# Substitutions in a minibinder against a DUF4926 domain-containing protein

The target is a DUF4926 domain-containing protein from Micromonospora.

Target sequence: MALSLHDVVEIKEALPEENLPAGAVGTVVHVYHRHDRAYEVEFADEDGRTVSSVVLTADKLIELPTSDLQG

Starting binder sequence: MSFRELLERLLRAAESLGSRAAEAYAKLLRRALRKVEEMRSEEELRRFARSYLESWGPVFERLGAFRGVWRAYLQ

Predicted starting complex, target first:
Amino acid sequence: MALSLHDVVEIKEALPEENLPAGAVGTVVHVYHRHDRAYEVEFADEDGRTVSSVVLTADKLIELPTSDLQG
Amino acid sequence: MSFRELLERLLRAAESLGSRAAEAYAKLLRRALRKVEEMRSEEELRRFARSYLESWGPVFERLGAFRGVWRAYLQ
């Protein structure tokens, strides 16, 4: 599964060092192609403040459906 | 319509939906609005707006929840 810039994703497993539980939702803010395909994912609190920004491979991520946004 | 008003209207559109994806976009829109509040000059705001919309414009055009607000801004 290929993820794209601005996709909404959730993490499959907790990232305790980042204080992120499994199922935490973030948005892809950068895509890296140079070595392994990797995605920078930004996680924010309900006020829009960045909690963490983490680089992850696709196998750590699940793309969230955007059906209610498609209109 | 100003860039700030655009972001505010997009945020309200995202907040009107119930999905986890819509909430994620709302969080990012709140972050963008916070950055706008931190801008110190019209030139700084203009550069931020241009970069932001170059990246996000295709998303706002493609997603129907945002498209109407987006197109109103472009007029």
């Amino acid at each position: 599964m290929a993820l794209s810039l601005h996709d909404v994703v959730e993490i499959k497993e907790a990232l305790p060092e980042e204080n992120l539980p499994a199922g935490a939702v973030g948005t892809v803010v950068h895509v890296y192609h140079r070595h392994d395909r990797a995605y920078e994912v930004e996680f924010a609190d309900e006020d829009g403040r960045t909690v963490s920004s983490v680089v992850l491979t696709a196998d750590k991520l699940i793309e969230l459906p955007t059906s209610d946004l498609q209109g | 319509m100003s860039f700030r008003e655009l972001l505010e209207r997009l945020l309200r559109a995202a907040e009107s939906l119930g999905s986890r994806a819509a909430e994620a976009y709302a969080k990012l829109l709140r972050r963008a609005l916070r950055k706008v509040e931190e801008m110190r000059s019209e030139e700084e705001l203009r550069r931020f707006a241009r970069s932001y919309l170059e990246s996000w414009g295709p998303v706002f055009e493609r997603l129907g929840a945002f498209r109407g607000v987006w197109r109103a801004y472009l007029q």

All structures and binding outcomes here are computed predictions, not measurements.

## Variant 1

Q: The parent, meaning the best design so far, is initially the starting binder. A22L enlarges a helix 2 alanine that only grazes target L69. How would you characterise its impact on the bound state?

A: The bound state is predicted to be greatly destabilised, so the parent stays. The binder can no longer be placed reliably on the target, perhaps because leucine needs more room than this spot offers.

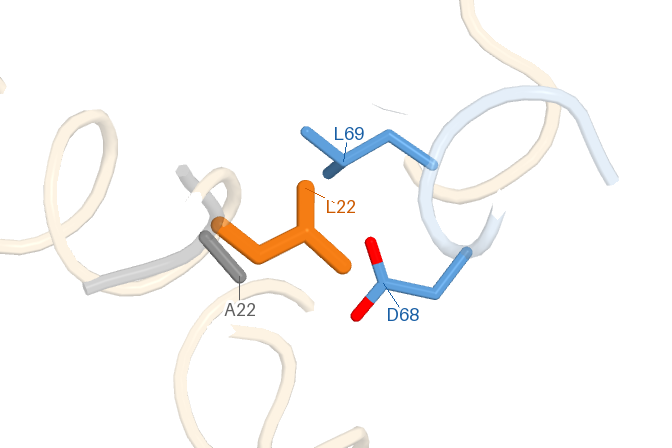
A22L is overlaid on the parent's pose near target D68 and L69, with the old side chain gray, the new one orange and target residues blue. Only one of the repeated predictions is pictured each time, with dashes for its possible hydrogen bonds; the text counts only contacts that most of the models share.

## Variant 2

Q: A24F puts an aromatic ring in helix 2, where alanine rests on target V8. Would it help or hurt the interaction?

A: Neither, really, in the prediction, and A24 is kept. Phenylalanine spreads across target V8, V25, G26 and T27, but binder R30 loses its contacts with target E46 and D47. The gains and losses may cancel.

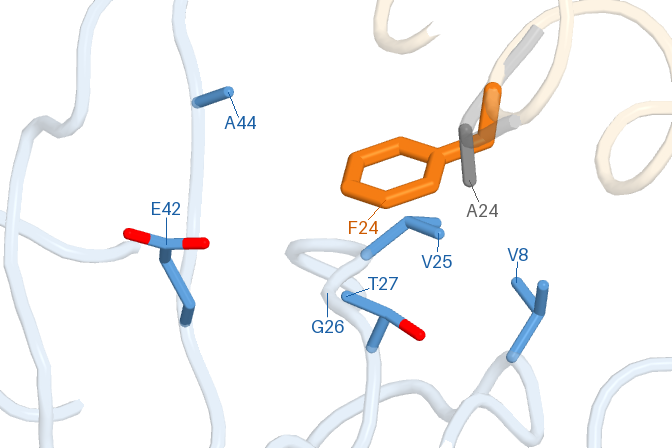
A24F is shown with target V8, V25, G26 and T27.

## Variant 3

Q: F66R replaces a helix 4 phenylalanine that lies against target L69. Would you expect it to destabilise the complex?

A: No, predicted stability stays about the same, and the parent is retained. Arginine finds no lasting partner, and binder G64 and A65 lose their backbone hydrogen bonds to the target's C-terminal tail. The contacts do not explain why this costs so little.

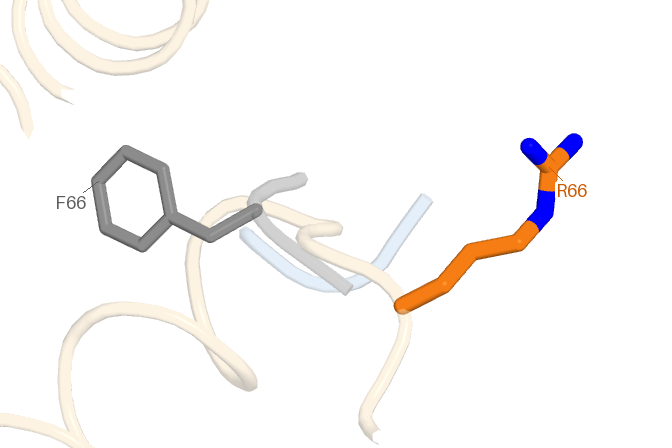
F66R is shown with the parent overlaid on the variant's pose.

## Variant 4

Q: Binder loop residue S19 hydrogen-bonds to target D68, W56 in helix 3 leans on target H6, and loop residue L63 touches target L69. Verdict on S19Y, W56T and L63V together?

A: Strongly detrimental to predicted binding, so none is kept. No dependable binding mode emerges. Shrinking two hydrophobic side chains while enlarging the serine may spoil the fit, but the individual effects cannot be separated.

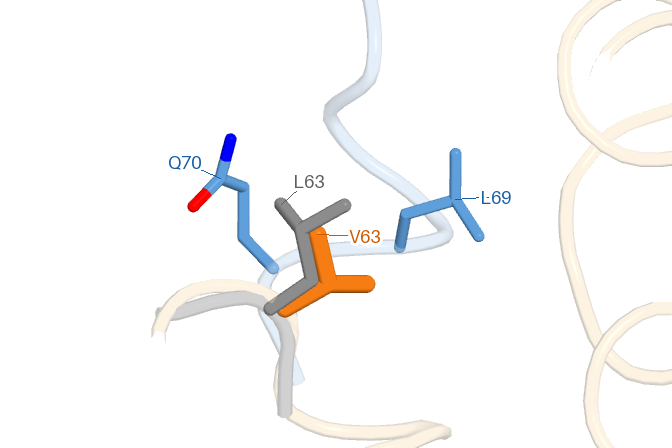
L63V is overlaid on the parent's pose beside target L69 and Q70.

## Variant 5

Q: Binder loop residue L17 touches target L69, and R62 in helix 3 brushes target Q70. R20 in helix 2 forms a salt bridge with target E10 and a hydrogen bond to the target's G23 backbone. Do L17M, R20E and R62E together impair binding?

A: Yes, predicted binding is severely impaired, and the parent stands. The binder's placement becomes uncertain. Reversing two positive charges against an acidic target is a plausible cause, though no substitution is tested alone.

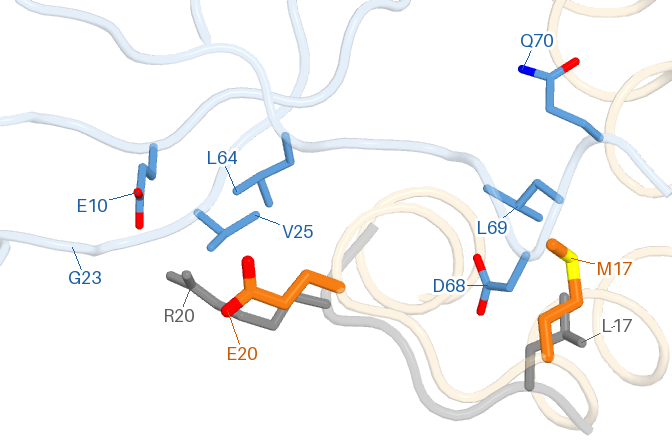
R20E and L17M are overlaid on the parent's pose near target E10, G23 and L69.

## Variant 6

Q: Binder loop residue G18 has no regular partner. In helix 2, K27 lies along target A44, D45 and E46, while R34 hydrogen-bonds to the target's D47 backbone and touches its like-charged R49. How do G18Y, K27F and R34L together affect the bound state?

A: The modelled bound state is destabilised, and the set is dropped. With no trustworthy pose to inspect, one can only suspect that removing positive charge beside the target's acidic loop contributes.

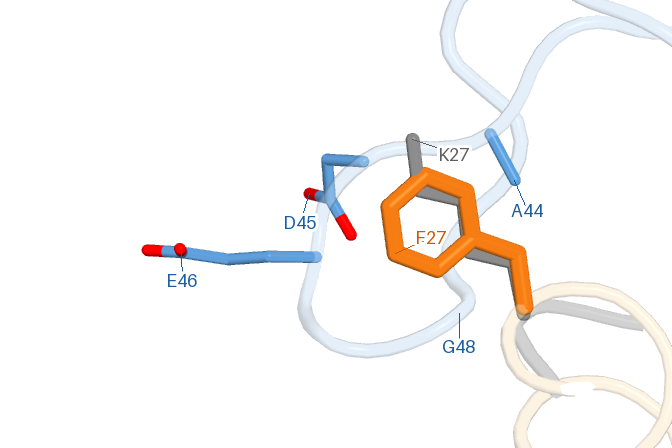
K27F is shown with target A44, D45, E46 and G48.

## Variant 7

Q: R31 in helix 2 forms a salt bridge with target E42, touches target G48 and hydrogen-bonds to target T50. Would R31K help or hurt the interaction?

A: It is predicted to help greatly, and R31K joins the parent. Lysine keeps the same partners, while binder A22 settles against target L69. The smaller charged group may fit more comfortably, but such similar contacts do not explain so large a gain.

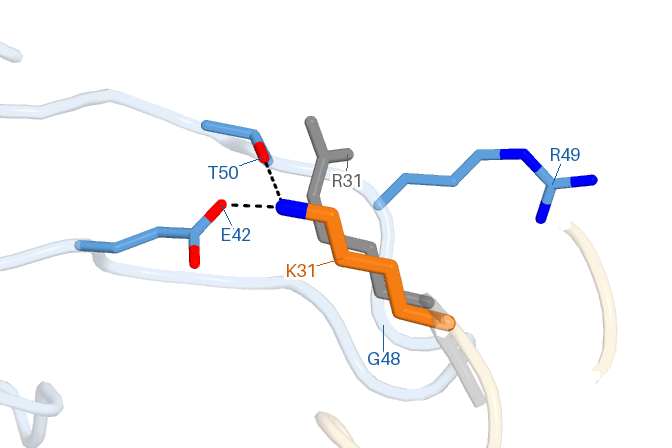
R31K is shown with target E42, G48, R49 and T50.

## Variant 8

Q: A21Q alters a helix 2 alanine that sits against target V8. Would you expect it to destabilise the complex?

A: Yes, the computed complex is far less stable, so A21 stays. The variant finds no convincing position on the target. A long side chain with a polar amide is probably hard to bury against this hydrophobic surface.

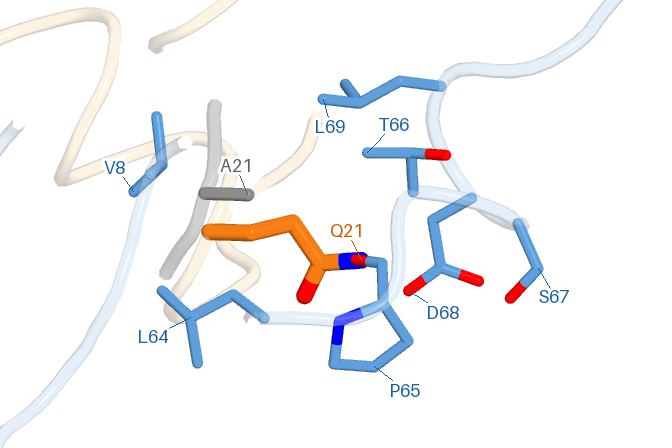
A21Q is shown with target V8, L64, T66 and L69.

## Variant 9

Q: Y25 in helix 2 hydrogen-bonds to the backbone of target H6 and presses against target V8 and L69. Verdict on Y25V?

A: Highly detrimental in the prediction, and Y25 is kept. No well-defined complex results. Valine lacks both the hydroxyl and the reach of tyrosine, so it probably cannot bridge the target's strand and tail.

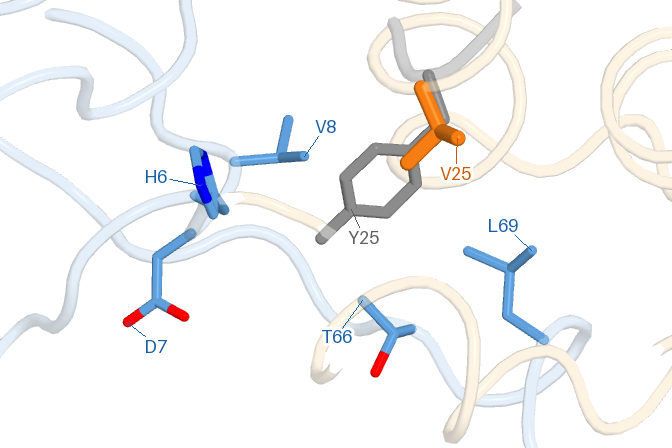
Y25V is overlaid on the parent's pose near target H6, V8 and L69.

## Variant 10

Q: W56L replaces the helix 3 tryptophan that rests on target H6. Does it impair binding?

A: No, it improves predicted binding, and the parent now carries R31K and W56L. Leucine still covers target H6, and binder A21 gains contact with target T66, although binder K27, L28 and K31 shed some packing. A more compact hydrophobic side chain may let the helices seat better.

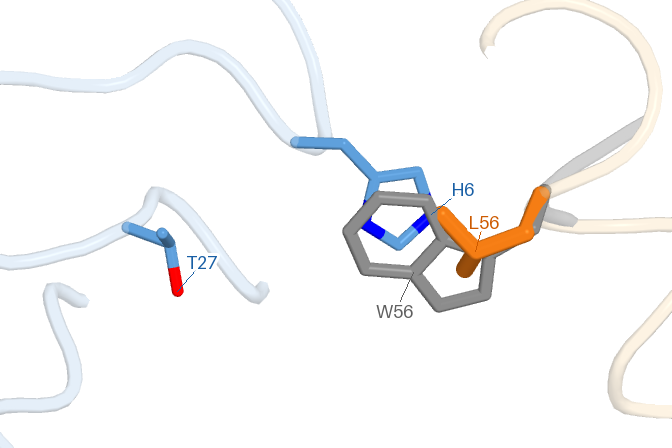
W56L is shown with target H6 and T27.

## Variant 11

Q: L17R puts a charge in a binder loop, where leucine now touches target D68 and L69. How would you characterise its impact on the bound state?

A: The modelled bound state is essentially unaltered, so L17 stays. Arginine preserves that packing and hydrogen-bonds to the backbone of target D68 and G71, while binder F66 loses touch with target L69. Bonds at a chain end may gain little because water competes for them.

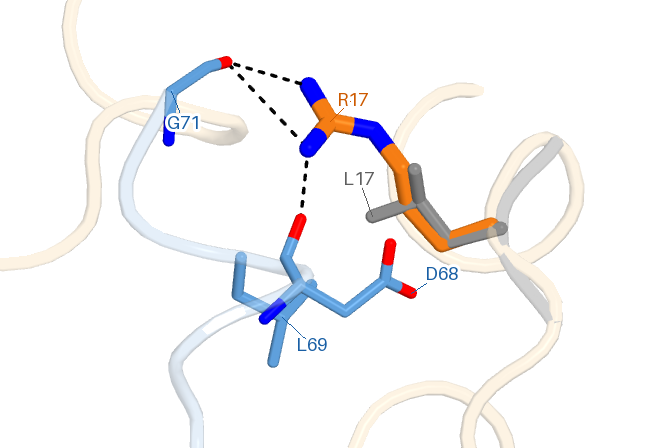
L17R is shown with target D68, L69 and G71.

## Variant 12

Q: In the current parent, R20 in helix 2 pairs with target E10 and lies against target V25. Would R20V help or hurt the interaction?

A: It hurts the predicted interaction and is discarded. Valine touches target V25 and L64 but cannot form the salt bridge, which seems to be worth more than the added hydrophobic contact.

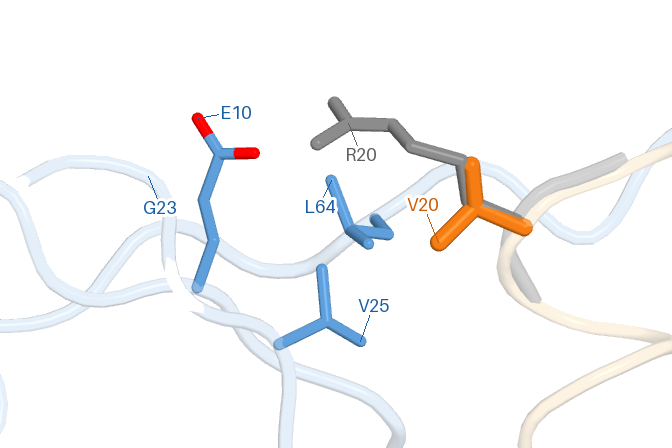
R20V is shown with target E10, G23, V25 and L64.

## Variant 13

Q: L56N exchanges the helix 3 leucine on target H6 for a polar residue of similar size. Would you expect it to destabilise the complex?

A: Yes, a large destabilisation is predicted, and L56 remains. Asparagine both touches and hydrogen-bonds to target H6, and binder L28 regains contact with target T27. The new bond probably fails to repay the cost of stripping water from the amide.

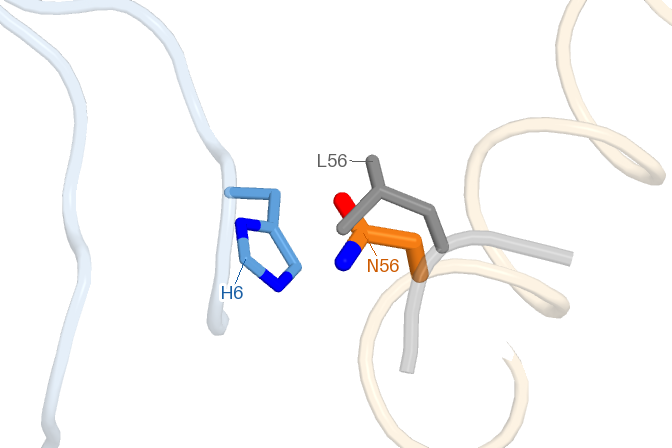
L56N is shown beside target H6.

## Variant 14

Q: Binder loop residue G18 skims target D68, its neighbour S19 hydrogen-bonds to that aspartate through backbone and side chain, and A22 in helix 2 meets target L69. Verdict on G18H, S19H and A22W together?

A: Very detrimental to computed binding, so the parent is unchanged. Binder H18 has no consistent partner, H19 trades the hydrogen bonds for contact with target L69, and W22 reaches target T66 and L69. Binder Y25 loses target L69. Crowding by tryptophan and the lost bonds could both contribute.

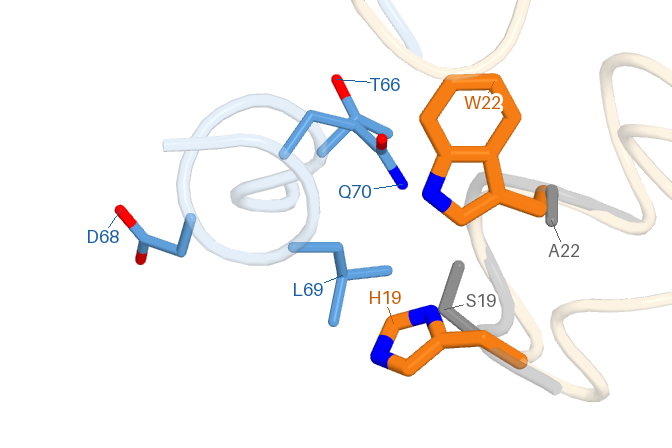
A22W and S19H are shown with target T66, D68, L69 and Q70.

## Variant 15

Q: L63E places a carboxylate in a binder loop, where leucine contacts target L69. Does it impair binding?

A: Yes, predicted binding is impaired, and the substitution is not kept. Glutamate still touches target L69 and adds a hydrogen bond to target T66. Its charge is probably unwelcome beside a leucine on an already acidic target.

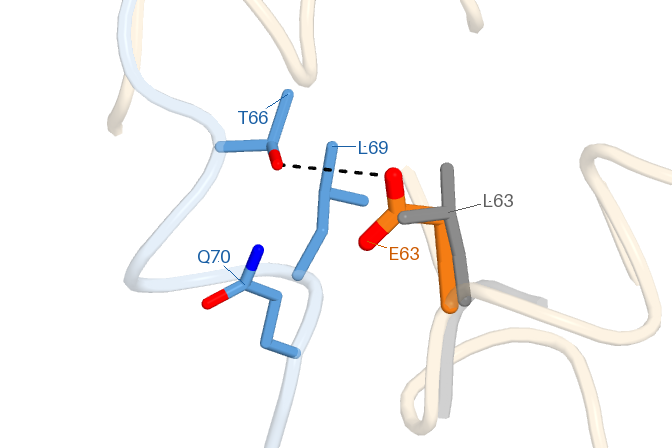
L63E is shown with target T66, L69 and Q70.

## Variant 16

Q: L56A shortens the helix 3 side chain that covers target H6. How would you characterise its impact on the bound state?

A: The predicted bound state is strongly destabilised, so L56 stays. Alanine still touches target H6, as binder L28 now does, and binder R62 pairs with target D7. However, binder A21 and A22 lose target V8 and L69, respectively. Leucine's nonpolar bulk may be needed to keep the binder seated.

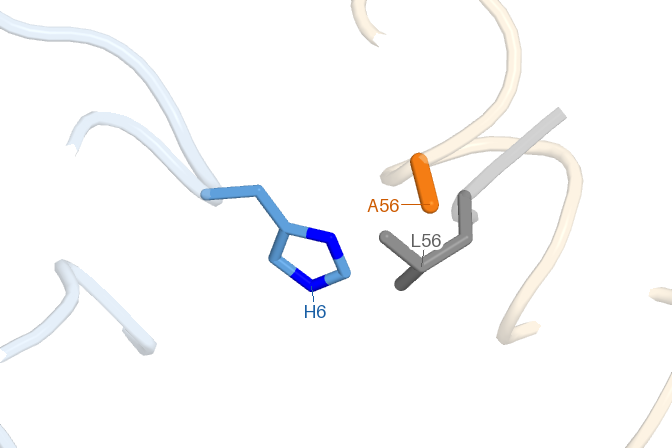
L56A is shown beside target H6.

## Variant 17

Q: In helix 2, A22 contacts target L69 and L28 only just reaches target T27, while V59 in helix 3 rests on target H6. Would A22Q, L28H and V59D together help or hurt the interaction?

A: They hurt badly in the prediction and are dropped. Binder H28 touches target V8 and hydrogen-bonds to target T27, but binder Q22 has no stable contact and D59 lies near the target's like-charged E63. Binder L17 and S19 also lose contacts with the tail. Repulsion and a loosened tail are plausible causes, though neither is isolated.

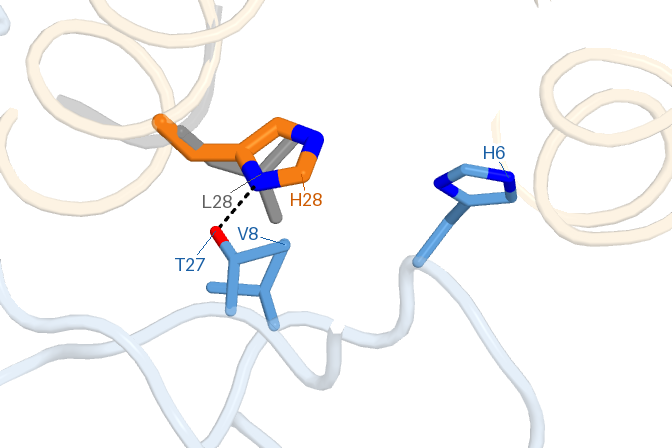
L28H is shown near target H6, V8 and T27, with the parent overlaid on the variant's pose.

## Variant 18

Q: A21 in helix 2 touches target V8 and T66, binder loop residue L63 meets target L69, and G64 in helix 4 shares a backbone hydrogen bond with that same leucine. Would you expect A21V, L63Y and G64V together to destabilise the complex?

A: No, the complex is predicted to be stabilised, and all three are kept. Binder V21 contacts target V8, L64, T66 and L69, while Y63 lies across target T66, L69 and Q70. Binder V64 retains the backbone bond and touches target Q70. Elsewhere, binder R62 gains a salt bridge with target D7, and A22 loses target L69. Fuller packing around the tail is the likely reason, but the credit belongs to the set.

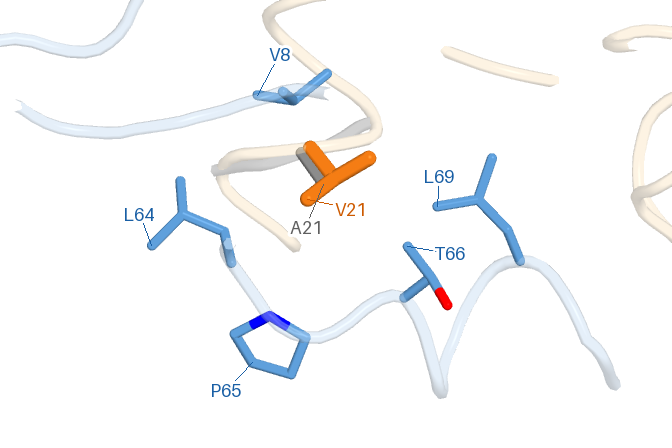
A21V is shown with target V8, L64, P65, T66 and L69.

## What this target wants from a binder

The best design carries A21V, R31K, W56L, L63Y and G64V, and its predicted binding is far better than that of the starting binder.

Final sequence: MSFRELLERLLRAAESLGSRVAEAYAKLLRKALRKVEEMRSEEELRRFARSYLESLGPVFERYVAFRGVWRAYLQ

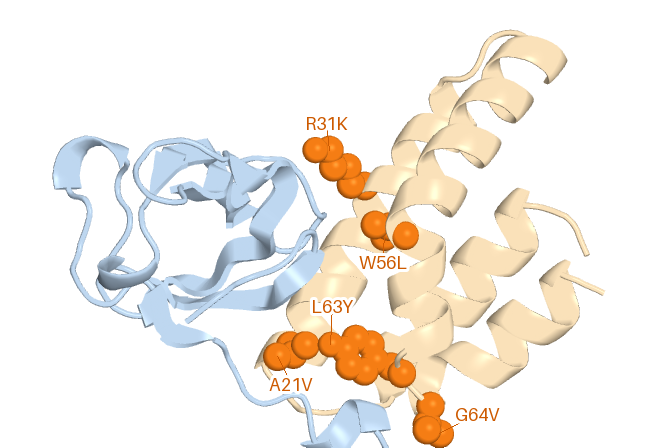
The whole final complex is shown with the target pale blue, the binder pale orange and side chains that differ from the start as orange spheres.

The predictions favor closely fitted, largely nonpolar packing around target H6, V8 and L69. Binder Y25 links all three and is worth preserving. Position 56 prefers a medium-sized hydrophobic residue against target H6: leucine beats tryptophan and far outdoes asparagine or alanine. Binder V21, Y63 and V64 are favored as a group against the target's tail.

Around this core, the predictions favor positive side chains facing acidic ones: binder R20 with target E10, K31 with target E42, and R62 with target D7. At position 31, lysine does much better than arginine.

They argue against enlarging binder A22, placing glutamine at 21, removing the charge at 20, or adding acidic residues to the binding face. Extra hydrogen bonds alone are a poor guide, since those gained at positions 17, 56 and 63 leave predicted binding unchanged or weaker.